An antibody against this site on a putative gamma-glutamylcyclotransferase has to cover greasy side chains that lie among acidic ones. A loop displays tryptophan and proline between two aspartates, and a nearby helix mixes methionine and phenylalanine with more carboxylates.

The target sequence is: MNRLFVYGTLCPNRENAHILGEIGGEWQQAFVHGTVHILDWGPDQGLPAIVLNEADPLVEGYLFSTEKLEQNWQMLDDFEGMQYQRAIVDVTLATGETIQAWTYVMKACDSNH

The starting antibody Fv is: VH: QVQLQESGPGLVKPSETLSLTCTVSGFSHSSGSIHWVRQAPGKGLEWLGVINYKGHTAYNTPFTSRLTISVDTSKNQFSLKLSSVTAADTAVYYCARQEGRTFDHWGQGTLVTVSS VL: EIVLTQSPDFQSVTPKEKVTITCRASQSVFNYLHWYQQKPDQSPKLLIKHASELASGIPSRFSGSGSGTDFTLTINSLEAEDAATYYCQQSRNWPITFGQGTKLEIK

Backbone model:
């Protein structure tokens, strides 16, 4: 699966947009059901972390697509670090169409103690 | 504006407990985290640990058995206790506030000498 | 633990010269590398954040560059008040770690 949904600093025109920019790929507006929390602990304190839930409202973000993701997952996992976990999500496109992608979510257990 | 000030005894005997307080003023205790960093004379900076206003702590590995960091949110005071000290614990001790990913404000530091 | 190694340990410098200090990380820290200045008997002061962003109030003669594992602090046209020890610090992972320091002296 060669798609990544982003909703934080990896987004276009954000602090870490260069990470995905150096890979290169296609961007489109997208949405997922969930709740964004601001981490209050750990190396990534202050950053957004989503908890996915189909019953929650839509969260706006971007879908990044490229076959080059296949050789970049380890680097992206390392970039996101111990407080995030990669998960599969149903993404809603601006067209209303639903497609699957990876996204980085808040870890289910305490990621820093 | 944010200000931090370390306080505590400047001399501690070997095997006893070093106890310091960091008083923070100029912002709400509901945000940010306070780190403790020390510097042995003529040496570099060594991170000891961190606490947030909710009392969550993390300690650098060598100190996990000896170090306790705590907070009194009603006084905006953060405490450090380091037990079983030796001469190797002689250092200037700083508290620092984390904003984002950096230490944007530091206290002036307080020298603690471990000597008989 | 991420080890940061600075070079040089010491440098004696003449005012108006360009000074370059390097920091190498034992693994990628991306751009989560920051620089501090510490003058004698003072606490550290933030100079550069995220490899290249000047902290508030820092003179433009200071600049930072690099990403991943190799980083550089540059002082263009050194001034006498820049005599200090400089530290790099990574914030990618806990424990927070610092480089061993680079001391700059005038003359």
């Amino acid at each position: 699966m060669n798609r990544l949904f982003v909703y934080g600093t990896l987004c276009p025109n954000r602090e870490n947009a260069h990470i995905l920019g150096e890979i290169g790929g296609e961007w489109q507006q997208a949405f997922v059901h969930g709740t964004v929390h601001i981490l209050d602990w750990g190396p990534d304190q202050g950053l957004p972390a989503i908890v996915l839930n189909e019953a929650d409202p839509l969260v706006e973000g971007y879908l990044f697509s490229t076959e080059k993701l296949e050789q970049n997952w380890q680097m992206l996992d390392d970039f996101e670090g111990m407080q995030y976990q990669r998960a599969i999500v149903d993404v809603t496109l601006a067209t209303g169409e639903t497609i699957q992608a990876w996204t980085y979510v808040m870890k289910a257990c305490d990621s820093n103690h | 504006q944010v200000q931090l000030q370390e306080s505590g005894p400047g001399l501690v005997k070997p095997s006893e407990t070093l106890s310091l307080t960091c008083t923070v003023s100029g912002f709400s205790h509901s945000s940010g985290s306070i780190h403790w960093v020390r510097q042995a004379p003529g040496k570099g900076l060594e991170w000891l640990g961190v606490i947030n206003y909710k009392g969550h702590t993390a300690y650098n590995t060598p100190f996990t058995s000896r170090l306790t960091i705590s907070v009194d949110t009603s006084k905006n005071q953060f405490s450090l206790k380091l037990s079983s000290v030796t001469a190797a614990d002689t250092a200037v001790y700083y508290c620092a506030r984390q904003e984002g990913r950096t230490f944007d404000h530091w206290g002036q530091g307080t020298l603690v000498t471990v000597s008989s | 633990e991420i080890v940061l190694t600075q070079s040089p340990d010491f440098q004696s410098v003449t005012p108006k010269e360009k000074v370059t200090i390097t920091c190498r990380a034992s693994q990628s820290v991306f751009n989560y590398l920051h620089w501090y200045q510490q003058k004698p008997d003072q606490s550290p002061k933030l100079l550069i954040k995220h490899a290249s962003e000047l902290a508030s109030g820092i003179p433009s003669r200071f600049s930072g560059s690099g990403s991943g594992t190799d980083f550089t602090l540059t002082i263009n046209s050194l001034e006498a008040e820049d005599a200090a020890t400089y530290y790099c610090q990574q914030s990618r992972n806990w424990p927070i770690t610092f480089g061993q320091g680079t001391k700059l002296e005038i003359k």

All structures and binding outcomes here are computed, and none is measured. Binder residues carry H: or L: for the heavy or light chain and are numbered sequentially along each; target residues have no prefix. Each round alters the parent sequence, meaning the best design so far.

Initially, H:Val50, H:Asn52 and H:His56 of CDR-H2 surround Trp41, while L:Trp94 lies along Trp41, Gly42 and Pro43. H:Lys54 forms a salt bridge with Asp40, and H:Arg101 and L:Arg92 both pair with Asp44. On the helix, L:Phe30 covers Met75, Asp78 and Phe79, and L:Tyr32 also meets Phe79.

In round 1, the L:Y32H+L:N93S variant's predicted affinity falls sharply. Histidine offers Phe79 a smaller, more polar ring than the CDR-L1 tyrosine, whereas L:Asn93 only grazes Pro43 to begin with. Poorer aromatic packing is a plausible cause, but the variant cannot be placed reliably on the target. Neither change is kept.

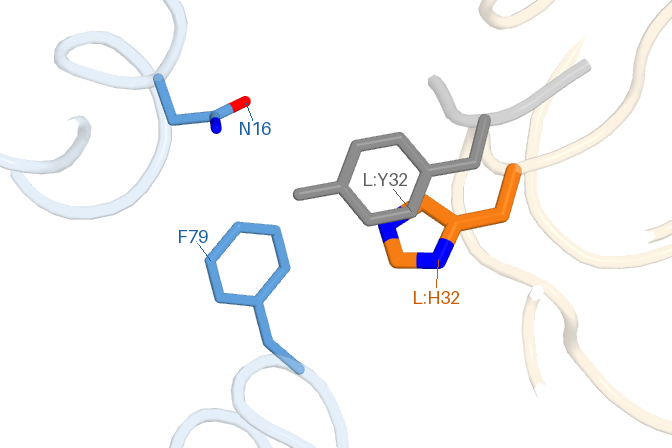
L:Y32H is shown near Asn16 and Phe79, with the old side chain gray, the new one orange and target residues blue. Each close-up shows one of several predicted models, with close polar atoms joined by dashes; the description keeps to bonds found in a majority of the models.

In round 2, H:N52Y+L:Y32W makes the modelled binder less sticky and is dropped. In the parent, H:Asn52 hydrogen-bonds to the Asp40 backbone and touches Trp41, while L:Tyr32 rests on Phe79. Both replacements are bulkier and may crowd these contacts, though no dependable structure emerges to confirm it.

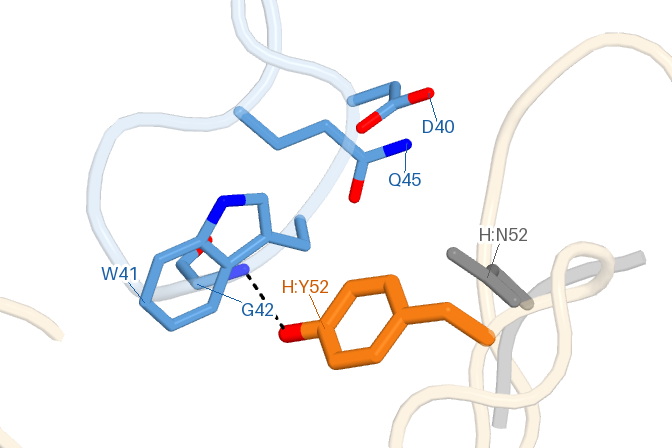
H:N52Y is shown with Asp40, Trp41, Gly42 and Gln45.

Round 3 sets H:S33L+H:H56E against the parent sequence, and predicted binding is stronger. In CDR-H1, H:Ser33 hardly reaches Gln45, but leucine lies against both Gln45 and Trp41, probably filling space beside the indole. H:Glu56 retains the histidine's contact with Trp41.

New hydrogen bonds link the H:Ser31 backbone to Gln45, L:Asn31 to Asn16, and L:Arg92 to the Asp78 backbone. Meanwhile L:Arg92 leaves Asp44 and H:Asn52 loses its bond to Asp40. Neither change is tested alone, and both are carried forward.

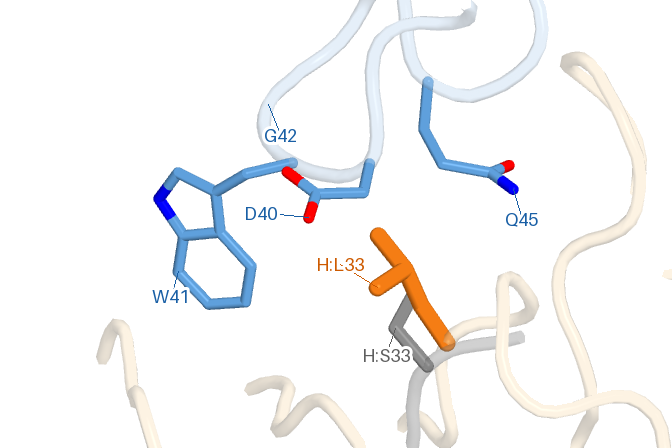
H:S33L is shown with Asp40, Trp41, Gly42 and Gln45.

In round 4, the model suggests that H:L33V+L:W94F diminishes binding. The shorter valine loses Trp41 and only brushes Gln45, while phenylalanine in CDR-L3 keeps the tryptophan's contacts and adds Met82. L:Arg92 regains Asp44, but the H:Ser31 and L:Asn31 hydrogen bonds disappear, and H:Glu56 slips off Trp41 toward the like-charged Asp40. Lost leucine packing may explain the decline. The parent stays.

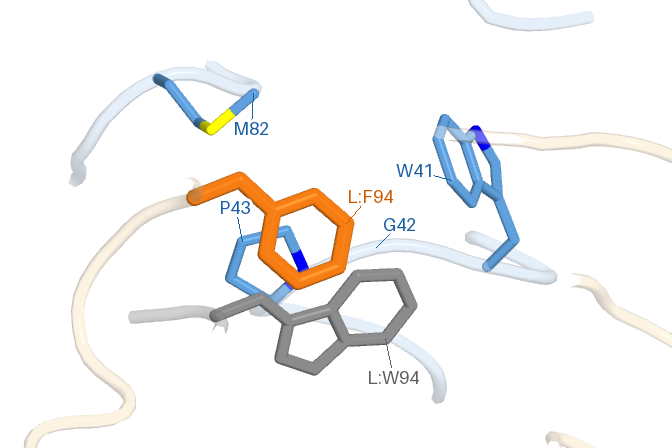
L:W94F is shown with Trp41, Gly42, Pro43 and Met82.

In round 5, the H:E99W+L:F30Y variant's computed affinity decreases. H:Glu99 in CDR-H3 has no steady partner, and tryptophan there gains contact with Gln45 and Gly46. However, L:Tyr30 holds only Phe79, giving up Met75 and Asp78. The loss on the helix may outweigh the gain on the loop, and the pair is discarded.

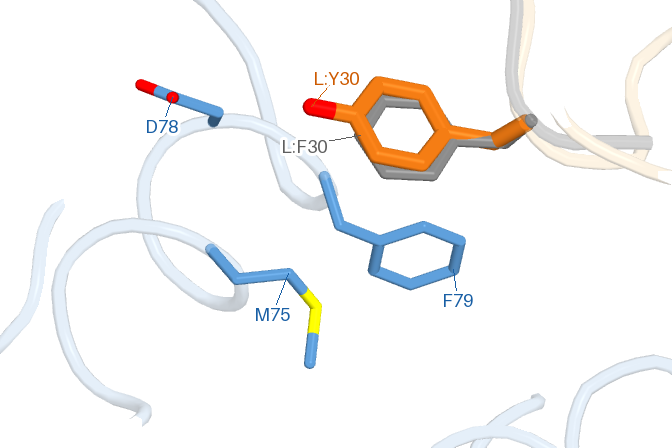
L:F30Y is shown with Met75, Asp78 and Phe79.

In round 6, H:G100E+L:W94F is predicted to make the binder stickier. H:Glu100, like the glycine, only skims Gln45, and L:Phe94 covers the same loop residues as tryptophan. Nearby, H:Ala58 meets Trp41 and H:Asn52 recovers its bond to Asp40, although H:Glu56 nears that aspartate and light-chain hydrogen bonds to Asn16 and Phe79 lapse.

The smaller ring may let the loop settle against CDR-H2. Its presence in this improved variant also points to valine as the likelier liability in round 4. Both changes enter the parent sequence.

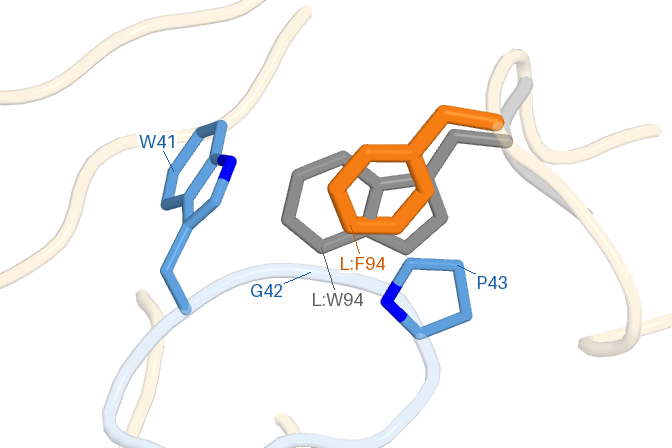
L:W94F is shown with Trp41, Gly42 and Pro43.

Round 7 compares H:G32A+L:R92D with the parent, and predicted binding is far weaker. Aspartate cannot donate the hydrogen bond that L:Arg92 gives the Asp78 backbone, and it brings negative charge to an acidic surface. Alanine could also strain CDR-H1, where H:Gly32 lightly contacts Gln45. With no trustworthy placement, both explanations remain inferences, and the pair is dropped.

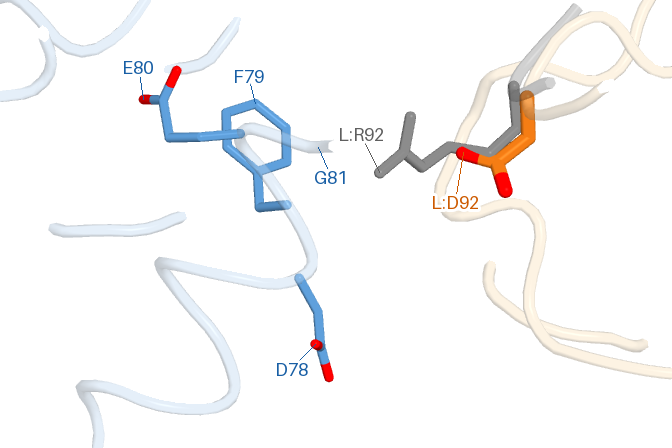
L:R92D is laid onto the earlier design's pose beside Asp78, Phe79, Glu80 and Gly81.

In round 8, according to the model, H:E56D+L:R92L likely has little effect on binding. H:Asp56 still touches Trp41 but no longer sits close to Asp40. L:Leu92 forfeits the Asp78 hydrogen bond and only grazes Pro43, Asp78 and Phe79. Reduced repulsion may offset the lost bond, or both may matter little. The parent is unchanged.

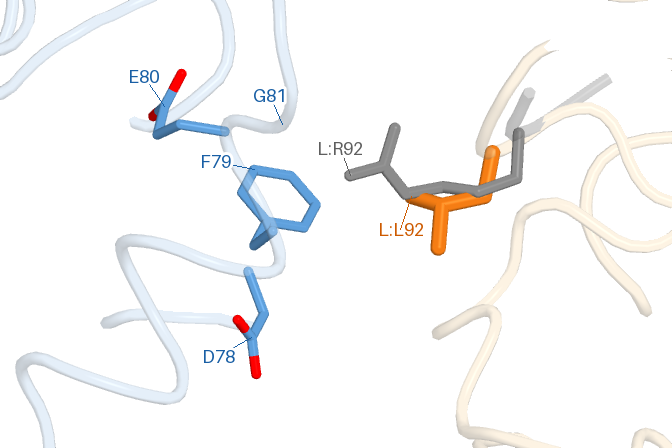
L:R92L is shown with Asp78, Phe79, Glu80 and Gly81.

In round 9, the H:R101S+L:Y32F variant's predicted affinity drops steeply. H:Arg101 lies against Pro43 and forms a salt bridge with Asp44, whereas serine scarcely reaches Pro43. L:Phe32 preserves the Phe79 contact, but the binder shifts and L:Arg92 loses its bond to Asp78. The missing charge pair seems the likelier cause. Neither change is kept.

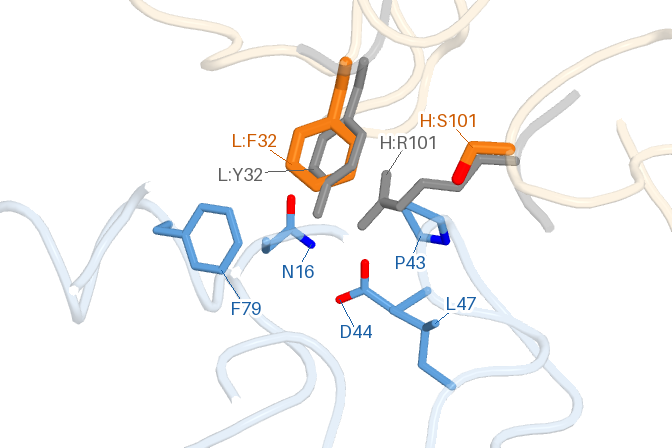
H:R101S+L:Y32F is shown with Asn16, Pro43, Asp44, Leu47 and Phe79.

In round 10, L:F30H+L:F94L leaves the modelled binder much less sticky and is discarded. The parent's two phenyl rings cover separate patches, L:Phe30 on Asp78 and Phe79 and L:Phe94 on Trp41 through Pro43. A polar ring and a branched aliphatic chain may weaken both at once, although the new contacts cannot be established.

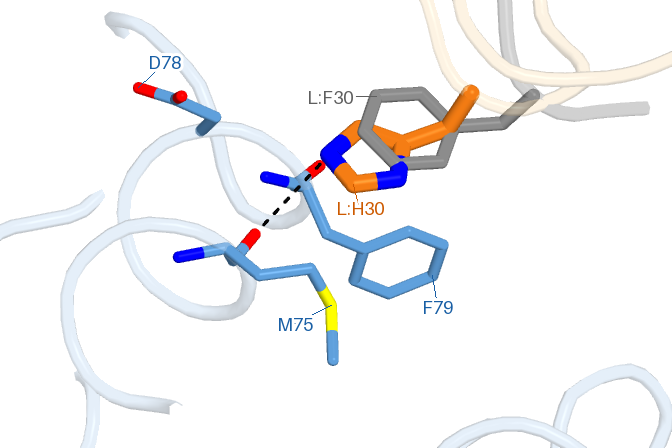
L:F30H is shown with Met75, Asp78 and Phe79.

Round 11 weighs H:E99S+L:F30Y against the parent, and computed binding is weaker. In this parent H:Glu99 hydrogen-bonds to Gln45, which serine barely reaches. L:Tyr30 keeps Asp78 and Phe79 and adds a bond to the Phe79 backbone, while L:Tyr32 gains one to Asn16. These additions apparently do not repay the lost Gln45 bond or the cost of taking a hydroxyl out of water. The parent stands.

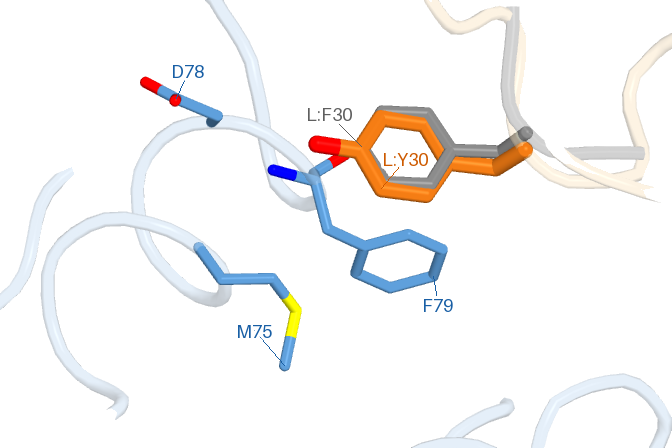
L:F30Y is shown beside Met75, Asp78 and Phe79.

In round 12, the model indicates that H:E56R+H:R101N likely reduces binding. H:Arg56 removes the like charge near Asp40 and touches His113 as well as Trp41. H:Asn101 bonds to the Pro43 backbone but cannot form a salt bridge with Asp44, and L:Arg92 abandons Asp78 to take that role. The substitute pairing appears insufficient, and both changes are dropped.

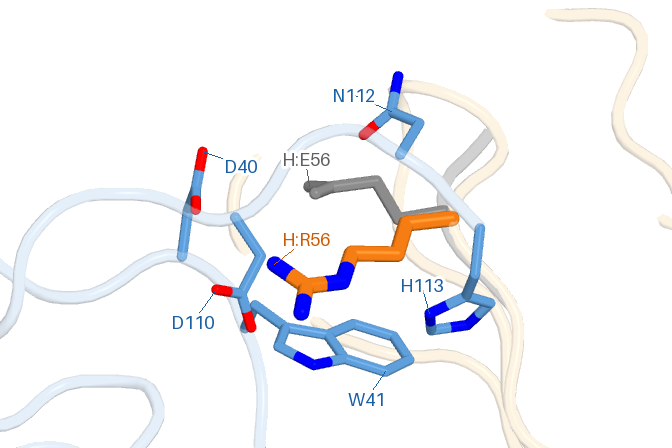
H:E56R is shown with Asp40, Trp41, Asp110, Asn112 and His113.

In round 13, the H:E56L+L:F94Y variant's expected affinity decreases. H:Leu56 also relieves the charge near Asp40, keeps Trp41 and adds His113. L:Tyr94 gains a hydrogen bond to the Gly42 backbone but loses Trp41. H:Arg101 comes off Pro43, and L:Arg92 again trades Asp78 for Asp44. Satisfying the hydroxyl may pull the ring out of position. The parent is retained.

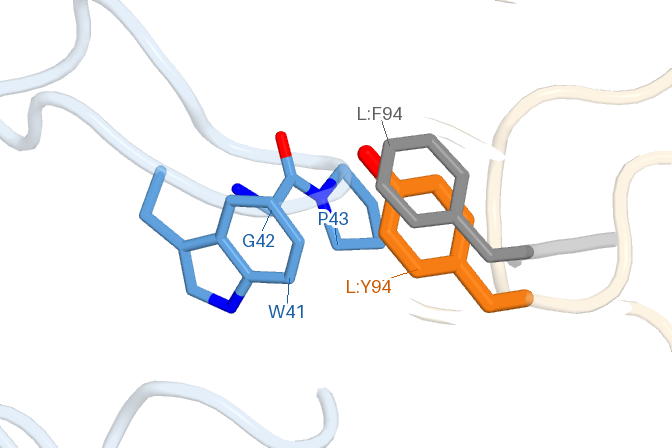
L:F94Y is shown with Trp41, Gly42 and Pro43.

In round 14, H:Q98N+L:N93E renders the binder less sticky in the prediction and is set aside. H:Gln98 hydrogen-bonds to the Gly42 backbone, whereas asparagine, one methylene shorter, merely brushes Gln45. L:Glu93 stays as marginal to Pro43 as the residue it replaces. Lost reach is a reasonable explanation, though extra negative charge could contribute.

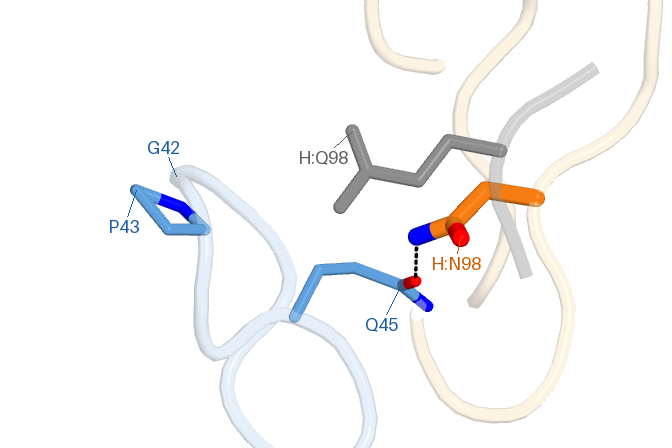
H:Q98N is shown with Gly42, Pro43 and Gln45.

Round 15 sets L:Y32F+L:R92K against the parent, and predicted binding is stronger. L:Phe32 rests on Phe79 as tyrosine does, so the hydroxyl seems dispensable, which further implicates H:R101S in round 9. Where arginine bonds only to the Asp78 backbone, L:Lys92 bonds to the backbones of Asp78 and Phe79 and also lies against Phe79. Its compact ammonium group may suit the carbonyls near the helix end. The changes share the credit and are both carried forward.

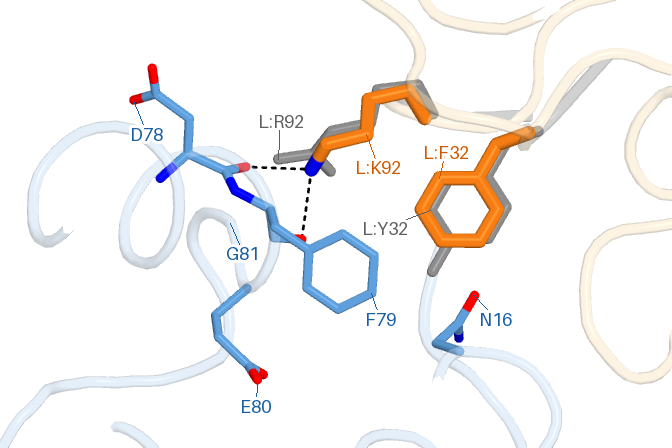
L:Y32F+L:R92K is shown with Asn16, Asp78, Phe79, Glu80 and Gly81.

In round 16, the model suggests that H:E56R+H:E99N greatly diminishes binding. The changes replace one glutamate that touches Trp41 near Asp40 and another that hydrogen-bonds to Gln45. The variant has no reliable bound structure, and the old contacts do not explain so large a loss. It is not kept.

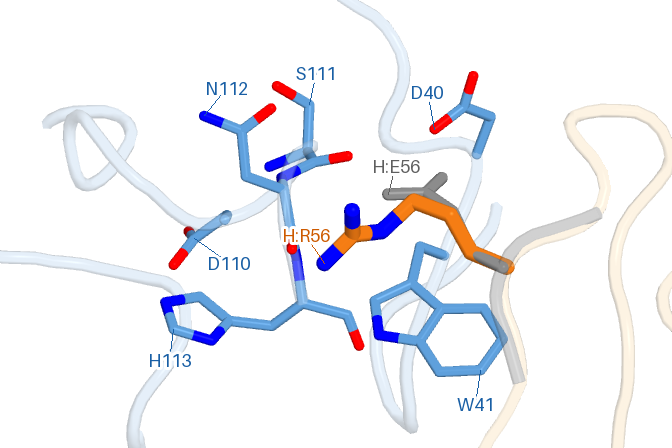
H:E56R is laid onto the earlier design's pose near Asp40, Trp41 and Asp110 through His113.

The best design is the round 15 variant, which carries H:S33L+H:H56E+H:G100E+L:Y32F+L:R92K+L:W94F. It is predicted to bind far better than the start, with a confidently modelled interface.

Its sequence is: VH: QVQLQESGPGLVKPSETLSLTCTVSGFSHSSGLIHWVRQAPGKGLEWLGVINYKGETAYNTPFTSRLTISVDTSKNQFSLKLSSVTAADTAVYYCARQEERTFDHWGQGTLVTVSS VL: EIVLTQSPDFQSVTPKEKVTITCRASQSVFNFLHWYQQKPDQSPKLLIKHASELASGIPSRFSGSGSGTDFTLTINSLEAEDAATYYCQQSKNFPITFGQGTKLEIK

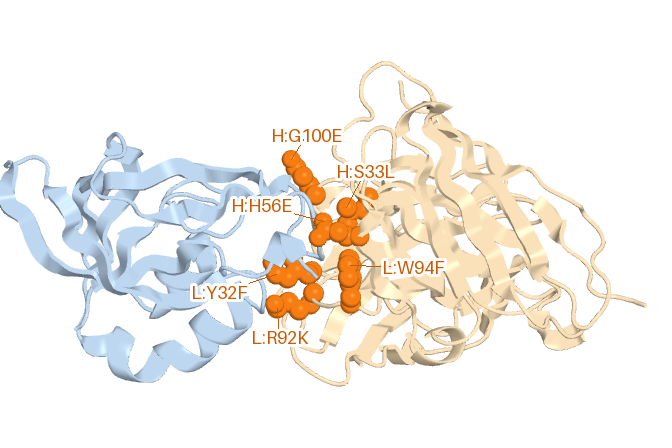
The whole final complex is shown with the target pale blue, the binder pale orange and side chains that differ from the start as orange spheres.

The predictions favor a binder that covers both hydrophobic patches. Around Trp41, that means leucine at H:33 and phenylalanine at L:94, supported by H:Val50, H:Asn52 and H:Ala58. Around Phe79, it means phenylalanines at L:30 and L:32. Positive groups belong at specific points, with H:Arg101 at Asp44, H:Lys54 at Asp40 and L:Lys92 at the helix carbonyls. H:Gln98 and H:Glu99 supply polar side chains long enough to reach Gly42 and Gln45.

Variants fare worse in the model when they shorten H:33, H:98, H:99 or H:101, enlarge H:52, put histidine or tryptophan at L:32, depart from phenylalanine at L:30, use leucine or tyrosine at L:94, or make L:92 acidic. H:Glu56 looks awkward beside Asp40, yet no variant replacing it improves predicted binding. Because every change is tested with a partner, these preferences for individual positions remain inferences.